# Reading a nanobody interface, one mutation at a time

The starting design is a 115-residue nanobody (VHH), modelled against the strands and loops of a lipocalin-like domain-containing protein from Cytophagales. Nothing here was measured: both the structures and the outcomes are computed predictions.

Target sequence: MHTKYISGLVLTLFCLMGTTCRQAPEALDPFYDKTWLHAVEEDSAEVEVYRPNTYAFPPSRGRTGFSLSADGTFRLFTIAPTDGLEEHPGRWKKVKDDVLRIRFAAEQPEGFDLQIISLAPDLLKIKKVPTKAP

Starting binder: QVQLQESGGGLVQPGGSLRLSCAASGSVSSILGMGWYRQPPGKQREWVATIIPGGSTTYADSVKGRFAISRDNAKNTVYLQMNDLKPEDTAVYYCNAITFSGQSWGQGTQVTVSS

Backbone model:
Amino acid sequence: MHTKYISGLVLTLFCLMGTTCRQAPEALDPFYDKTWLHAVEEDSAEVEVYRPNTYAFPPSRGRTGFSLSADGTFRLFTIAPTDGLEEHPGRWKKVKDDVLRIRFAAEQPEGFDLQIISLAPDLLKIKKVPTKAP
Amino acid sequence: QVQLQESGGGLVQPGGSLRLSCAASGSVSSILGMGWYRQPPGKQREWVATIIPGGSTTYADSVKGRFAISRDNAKNTVYLQMNDLKPEDTAVYYCNAITFSGQSWGQGTQVTVSS
């Protein structure tokens, strides 16, 4: 698995801690180009909790997750039967003020909509919503 | 393209209050969320608060209970009410918008907390 967070973290270090520095906006992005991993132990009812892959998770075999890029790229990370991570490339777009629609190549896995419930640099809460309204 | 214009910074004594404003213009329908960051002297820019379209707000631990982010949709403006200000709150405050095409940043407004 390959993520853009390593590159973004390096750009943040160009800001030189403790001194006047240039802006390093990619590493400070609260939403894009992060690997969001499912913190399933923090879930409630219909709300799923995600933390960045830099978060101090309890030990686990692995976690599902995703990453979004501003260019419309979506990357879903799932746990393979062999305990490795699999990446499923896809696309996202905004369909309502707080709802994003996710679709994947060859329609696998099945797409979904997500509603953003809460957002901070180390916390993303979402709700999966039906792609077809009743 | 979203353009952001901050205002409301200034010099204030410890314990005082300020309200920052950030007016958004341009492609405002592309905004997924708005927030504030700050850069203290000699330090990295750090996150302060975020508000999303559903009205949910989040705050950095250092400002919880003292700062409040809010939004006026009719004016496409986000506010940061800063109460009980402390010398460590001295920083350039930047407005941020998360959009379809990435992030937009304002030019920053200086807040100085000093006696």

Residues are numbered sequentially along each chain, not by an antibody scheme. The binder's CDR1 lies against target Trp92 and Lys94. CDR2 follows the target strand from Ile116 to Ala120, with binder Ser56 and Thr58 hydrogen bonding to its backbone. CDR3 covers the target loop from Asp29 to Tyr32 and also reaches Trp92 and Lys94. In the framework, binder Tyr37 and Arg45 meet target Leu28, while binder Trp47 rests on target Ala120 and Pro121.

Each mutant is compared with its parent, the best design so far, and a mutation is carried forward only if it improves on that parent.

## 1. T50I

Binder Thr50, in CDR2, only grazes target Leu119. The binder with T50I is predicted to bind much more avidly than the parent, and becomes the new parent. Ile50 rests against target Pro30, and binder Trp105 picks up target Leu28. Exchanging a hydroxyl for more hydrocarbon probably fills an underpacked, nonpolar spot.

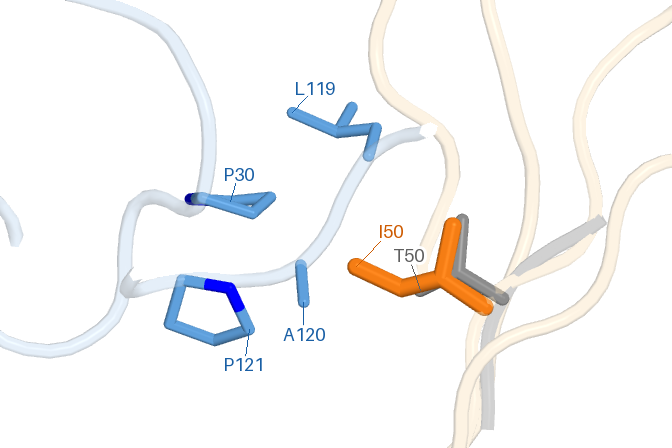
T50I, with the old side chain in gray, the new one in orange, and target Pro30, Leu119, Ala120 and Pro121 in blue. Throughout, dashed lines are the polar contacts of just the one model drawn; the text goes by what most predictions agree on, which may be fewer bonds.

## 2. F100W

Binder Phe100, in CDR3, lies against target Trp92 and Lys94. Relative to the parent, F100W makes the predicted interaction neither appreciably stronger nor weaker. Trp100 keeps only target Trp92, while binder Leu32 loses that residue and binder Ile98 loses target Tyr32. The larger ring seems to be accommodated without adding anything.

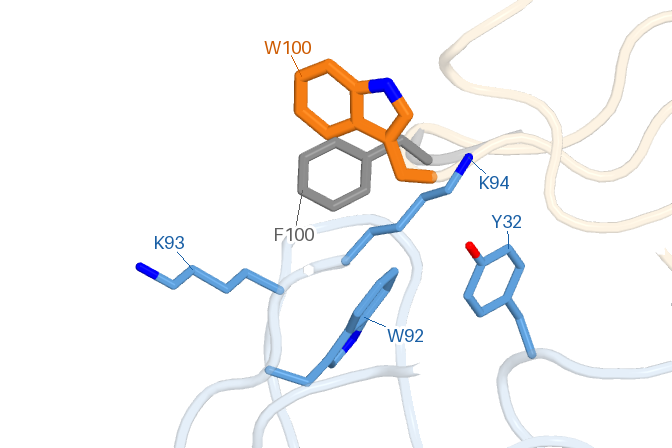
F100W beside target Tyr32, Trp92 and Lys94.

## 3. I98F

Binder Ile98, in CDR3, sits on target Pro30, Phe31 and Tyr32. The computed consequence of I98F for complex formation is a loss. Phe98 retains the first two partners but trades target Tyr32 for Leu119. A flat ring may follow this loop less well than a branched aliphatic chain.

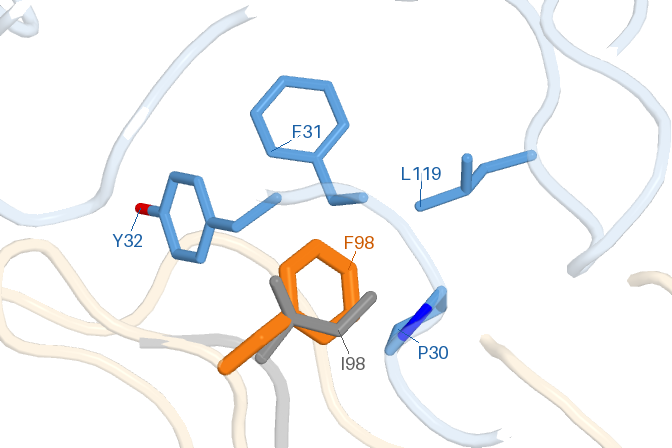
I98F among target Pro30, Phe31, Tyr32 and Leu119.

## 4. Q103R

Binder Gln103, in CDR3, leans on target Asp29 and hydrogen bonds to it. With Q103R present, the binder's hold is expected to loosen sharply. Arg103 merely brushes target Gln23 and Asp29, and binder Trp105 leaves target Leu28. Although arginine can pair with aspartate, it is probably too long to reproduce glutamine's bonding geometry here.

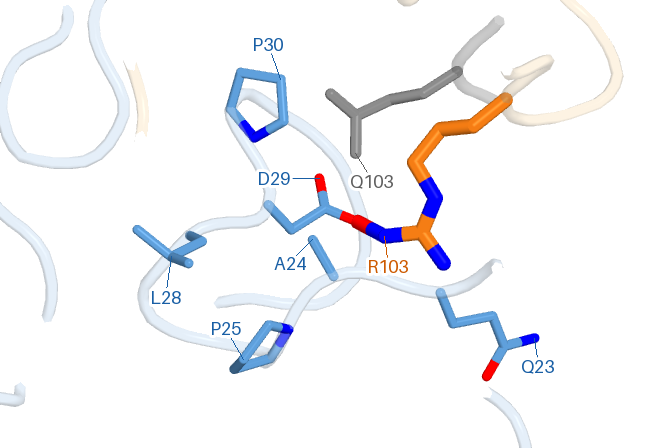
Q103R near target Gln23, Leu28, Asp29 and Pro30.

## 5. I52Y

Binder Ile52, in CDR2, spans the target strand from Ile116 to Leu119. Once I52Y is made, the modelled interaction is severely undermined. The binder cannot be placed reliably, so there are no new contacts to interpret. A plausible reading is that tyrosine is too bulky for this spot.

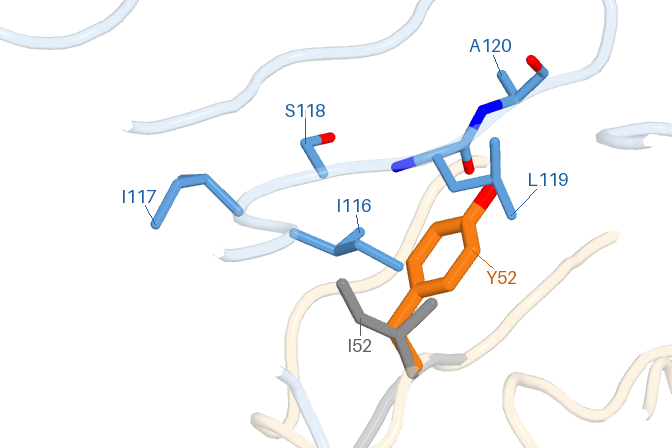
I52Y laid onto the parent's pose, beside target Ile116 through Ala120.

## 6. S29W

Binder Ser29, in CDR1, hydrogen bonds through its backbone to target Lys94. The binder with S29W is predicted to bind more avidly than the parent, so the mutation joins T50I. Trp29 keeps the bond and also lies against the lysine, whose long hydrocarbon stem suits an aromatic ring. This added contact apparently outweighs the separation of binder Trp105 from target Leu28.

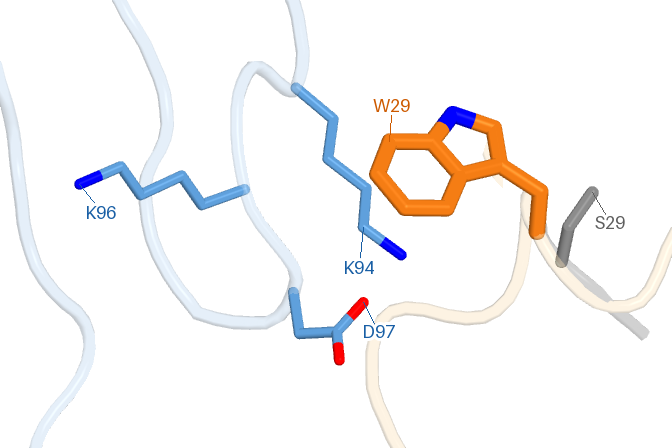
S29W near target Lys94, Lys96 and Asp97.

## 7. T99K

Binder Thr99, in CDR3, makes a backbone hydrogen bond to target Tyr32. Relative to the parent, T99K makes the predicted interaction weaker. The bond survives, but binder Ile98 slips off target Tyr32, and binder Trp29 no longer lies against target Lys94. Threonine's beta-branching may help shape CDR3 for its neighbours' contacts.

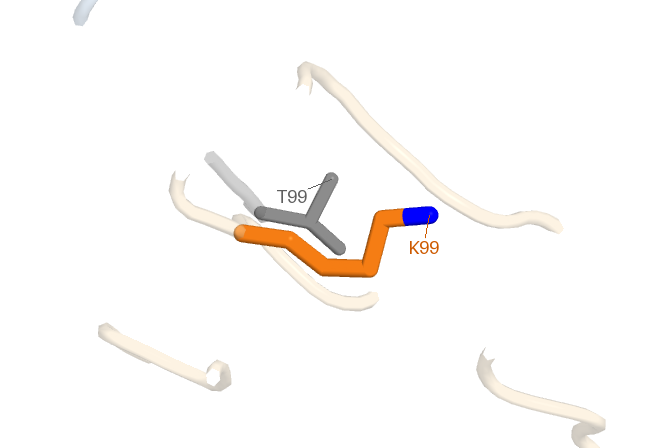
T99K, with no target residue close enough to be drawn.

## 8. I52L

This mutation replaces binder Ile52, which covers target Ile116 through Leu119, with its isomer. The predicted result for the complex is a large loss. Leu52 reaches only target Ser118 and Leu119, and binder Trp29 and Leu32 lose their packing against target Lys94 and Phe31, respectively. Together with I52Y, this suggests that the strand needs isoleucine's particular shape, since equal size and similar hydrophobicity are not enough.

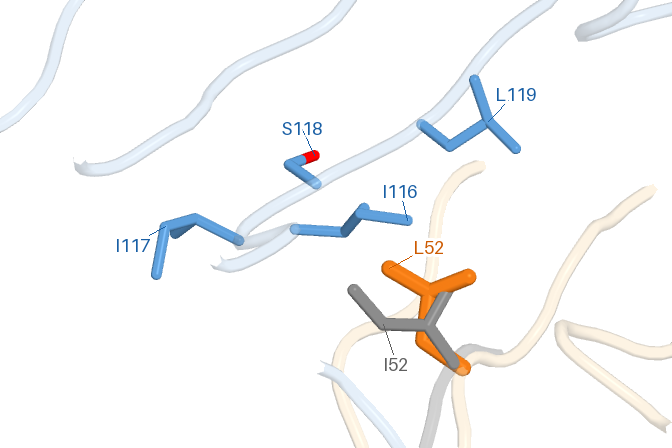
I52L alongside target Ile116, Ile117, Ser118 and Leu119.

## 9. G54L

Binder Gly54, in CDR2, has only a glancing contact with target Asp98. With G54L in place, the binder's hold is expected to loosen. Leu54 does add contacts, with target Asp98 and Ile117. However, a purely nonpolar side chain may shield the aspartate from water without offering a hydrogen bond in return.

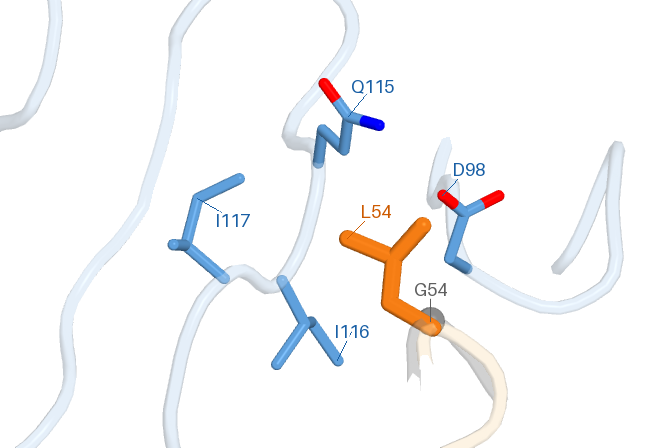
G54L near target Asp98, Gln115, Ile116 and Ile117.

## 10. G102V

Binder Gly102, in CDR3, skims target Tyr32 and Ala70. Once G102V is made, the modelled interaction is weakened. Val102 retains just a faint contact with target Ala70. Glycine permits backbone angles that valine resists, and the loop may depend on them.

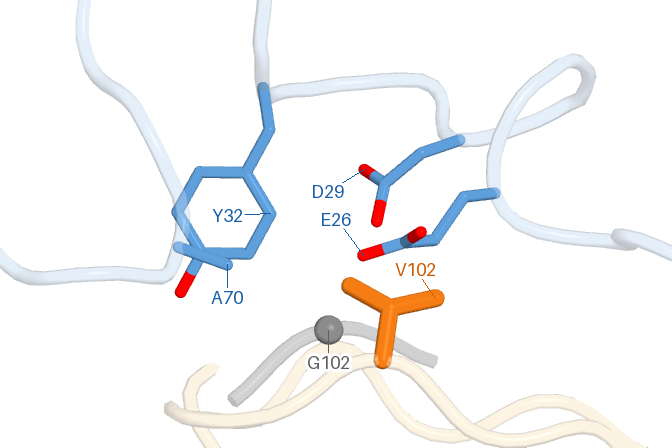
G102V with target Glu26, Asp29, Tyr32 and Ala70.

## 11. T58L

Binder Thr58, in CDR2, hydrogen bonds to the backbone of target Leu119 and nestles against Leu119 and Ala120. The binder with T58L is predicted to bind far less avidly than the parent. No trustworthy arrangement of the complex emerges. Leucine lacks a hydroxyl and takes more room, so it probably both removes an anchor and crowds the strand.

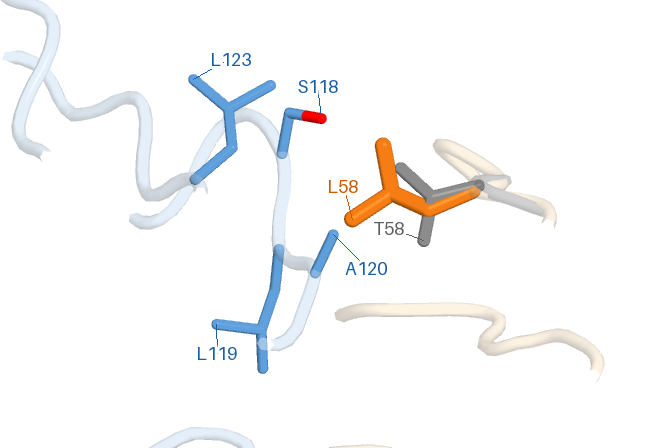
T58L laid onto the parent's pose, near target Ser118, Leu119, Ala120 and Leu123.

## 12. G102S

Binder Gly102, lightly touching target Tyr32 and Ala70, now receives a small polar side chain. Relative to the parent, G102S makes the computed interaction much weaker. Ser102 keeps both faint contacts, while binder Trp29 loses its packing against target Lys94. Serine fares worse than the larger valine, which points toward a backbone preference more than simple crowding.

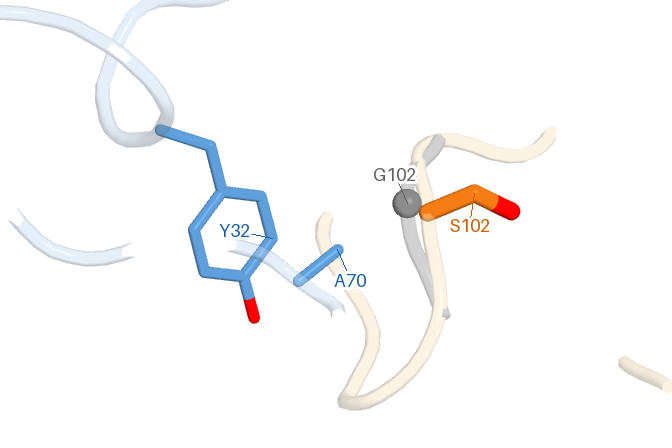
G102S beside target Tyr32 and Ala70.

## 13. F100I

Binder Phe100 rests on target Trp92 and Lys94, and F100I exchanges its ring for a branched chain. The predicted effect on complex formation is a gain, and this mutant becomes the parent. Ile100 keeps both partners, although binder Ile98 loses target Tyr32. The contacts do not explain the improvement. Since tryptophan is neutral here, a compact side chain may simply settle more easily than either ring.

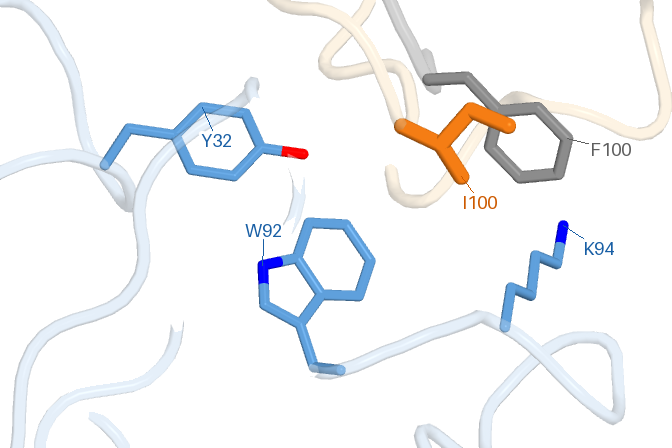
F100I with target Tyr32, Trp92 and Lys94.

## 14. S101K

Binder Ser101, in CDR3, just reaches target Tyr32 and Ala70. With S101K present, the binder's hold is expected to stay about the same. Lys101 has the same marginal contacts, so its charge probably remains in solvent.

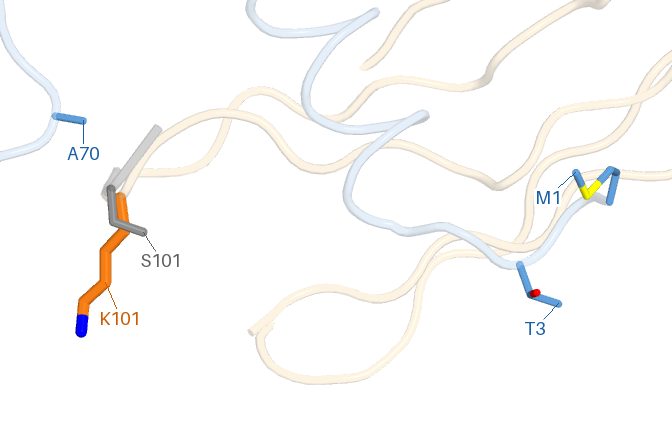
S101K near target Met1, Thr3 and Ala70.

## 15. G102F

Binder Gly102, at the fringe of target Tyr32 and Ala70, takes an aromatic ring. Once G102F is made, the predicted interaction is greatly undermined. Phe102 only grazes target Ala70, and binder Arg45 comes away from target Leu28. Branched, polar and aromatic replacements all do harm, which supports the inference that the loop needs glycine itself.

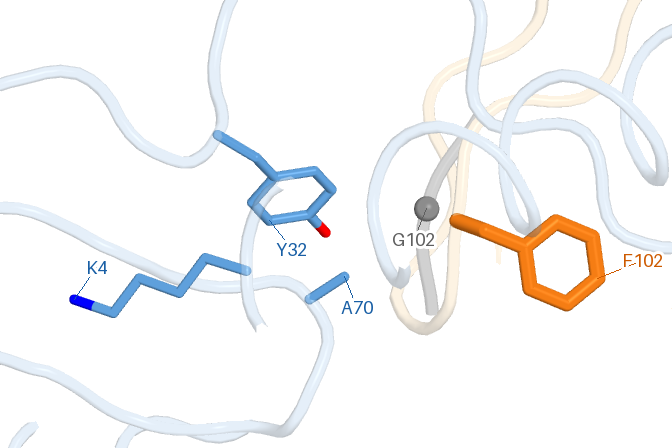
G102F near target Lys4, Tyr32 and Ala70.

## 16. S104K

Binder Ser104, in CDR3, has no persistent contact with the target. The binder with S104K is predicted to bind about as avidly as the parent. Lys104 finds no steady partner either. Binder Trp105 regains target Leu28 without a clear benefit, suggesting that this contact counts for little alone.

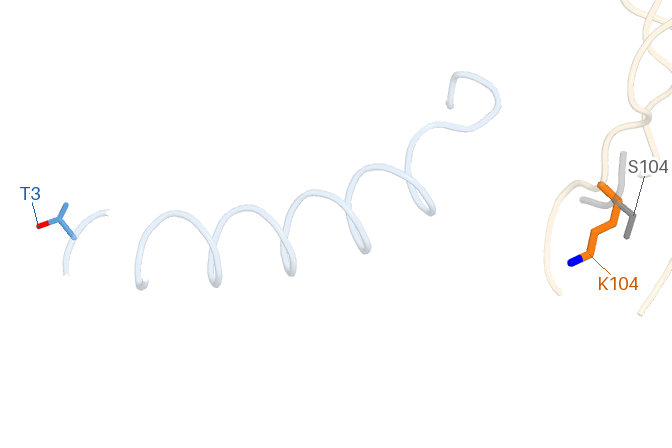
S104K with target Thr3.

## 17. G54Y

Binder Gly54 sits at the edge of contact with target Asp98. Relative to the parent, G54Y leaves the predicted interaction about as strong. Tyr54 lies against target Asp97 and Asp98. The latter also gains backbone hydrogen bonds from binder Tyr54 and Gly55, and contacts with binder Ile52 and Pro53.

In exchange, binder Pro53 leaves target Asp97, binder Leu32 leaves target Trp92, and binder Ser56 loses its hydrogen bond to target Ser118. Gains and losses seem to cancel. The new bonds to the aspartate may be why tyrosine is tolerated where leucine is not.

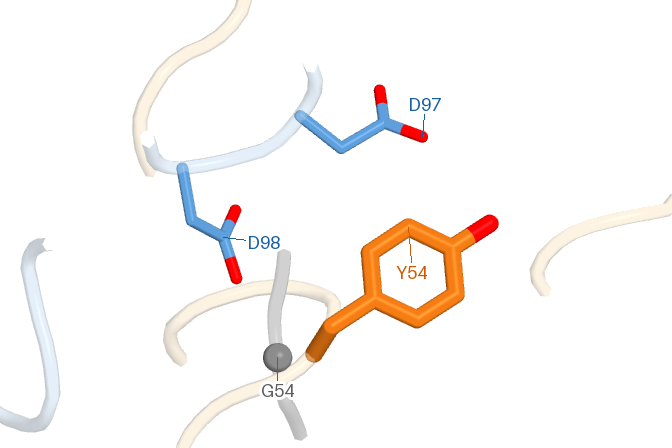
G54Y beside target Asp97 and Asp98.

## 18. S101M

Binder Ser101, in slight contact with target Tyr32 and Ala70, is given a flexible nonpolar side chain. S101M makes essentially no difference to predicted complex formation. Met101 still only brushes those residues. As with lysine, the side chain seems to find little to engage.

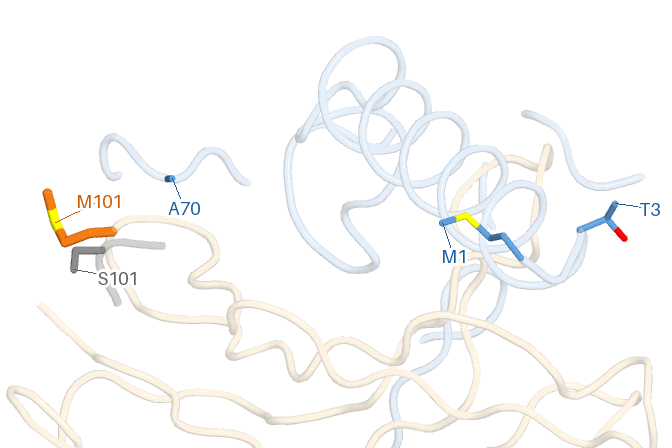
S101M near target Met1, Thr3 and Ala70.

## The final design

The best design is T50I+S29W+F100I. It is predicted to bind far better than the starting nanobody, and its interface is modelled with confidence.

Final binder: QVQLQESGGGLVQPGGSLRLSCAASGSVWSILGMGWYRQPPGKQREWVAIIIPGGSTTYADSVKGRFAISRDNAKNTVYLQMNDLKPEDTAVYYCNAITISGQSWGQGTQVTVSS

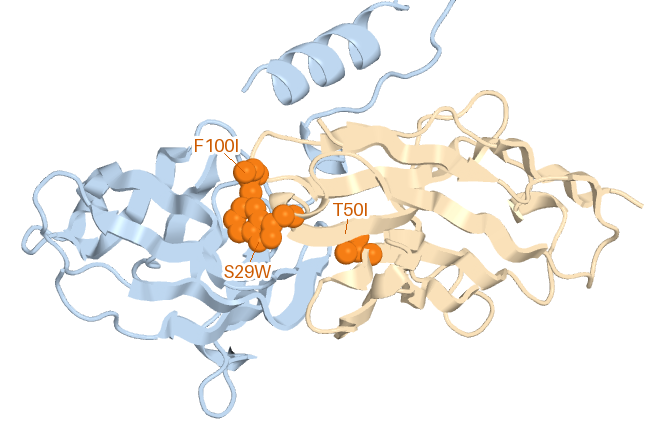
The whole final complex, with the target in pale blue, the binder in pale orange, and the side chains of binder Trp29, Ile50 and Ile100 as orange spheres.

## What this target wants from a binder

Along the target strand from Ile116 to Ala120, the predictions favor a close fit backed by hydrogen bonds: isoleucine at binder position 52 and threonine at 58. Binder Ser56 also bonds to this strand, though it is untested by mutation, as are the framework contacts.

At the target loop from Asp29 to Tyr32, they favor isoleucines at binder positions 50 and 98 around target Pro30, and glutamine at binder position 103 to bond with target Asp29. Binder Thr99 and Gly102 are worth keeping, probably for the shape they give CDR3.

Around target Trp92 and Lys94, they favor nonpolar packing, with tryptophan at binder position 29 and a compact isoleucine at 100, alongside the backbone hydrogen bonds from CDR1.

Binder positions 101 and 104 accept the replacements tried without predicted benefit, and position 54 accepts tyrosine but not leucine. The predictions argue against aromatic rings at binder positions 52 and 98, even the isomer leucine at 52, leucine at 58, long positive side chains at 99 and 103, and replacing the glycine at 102.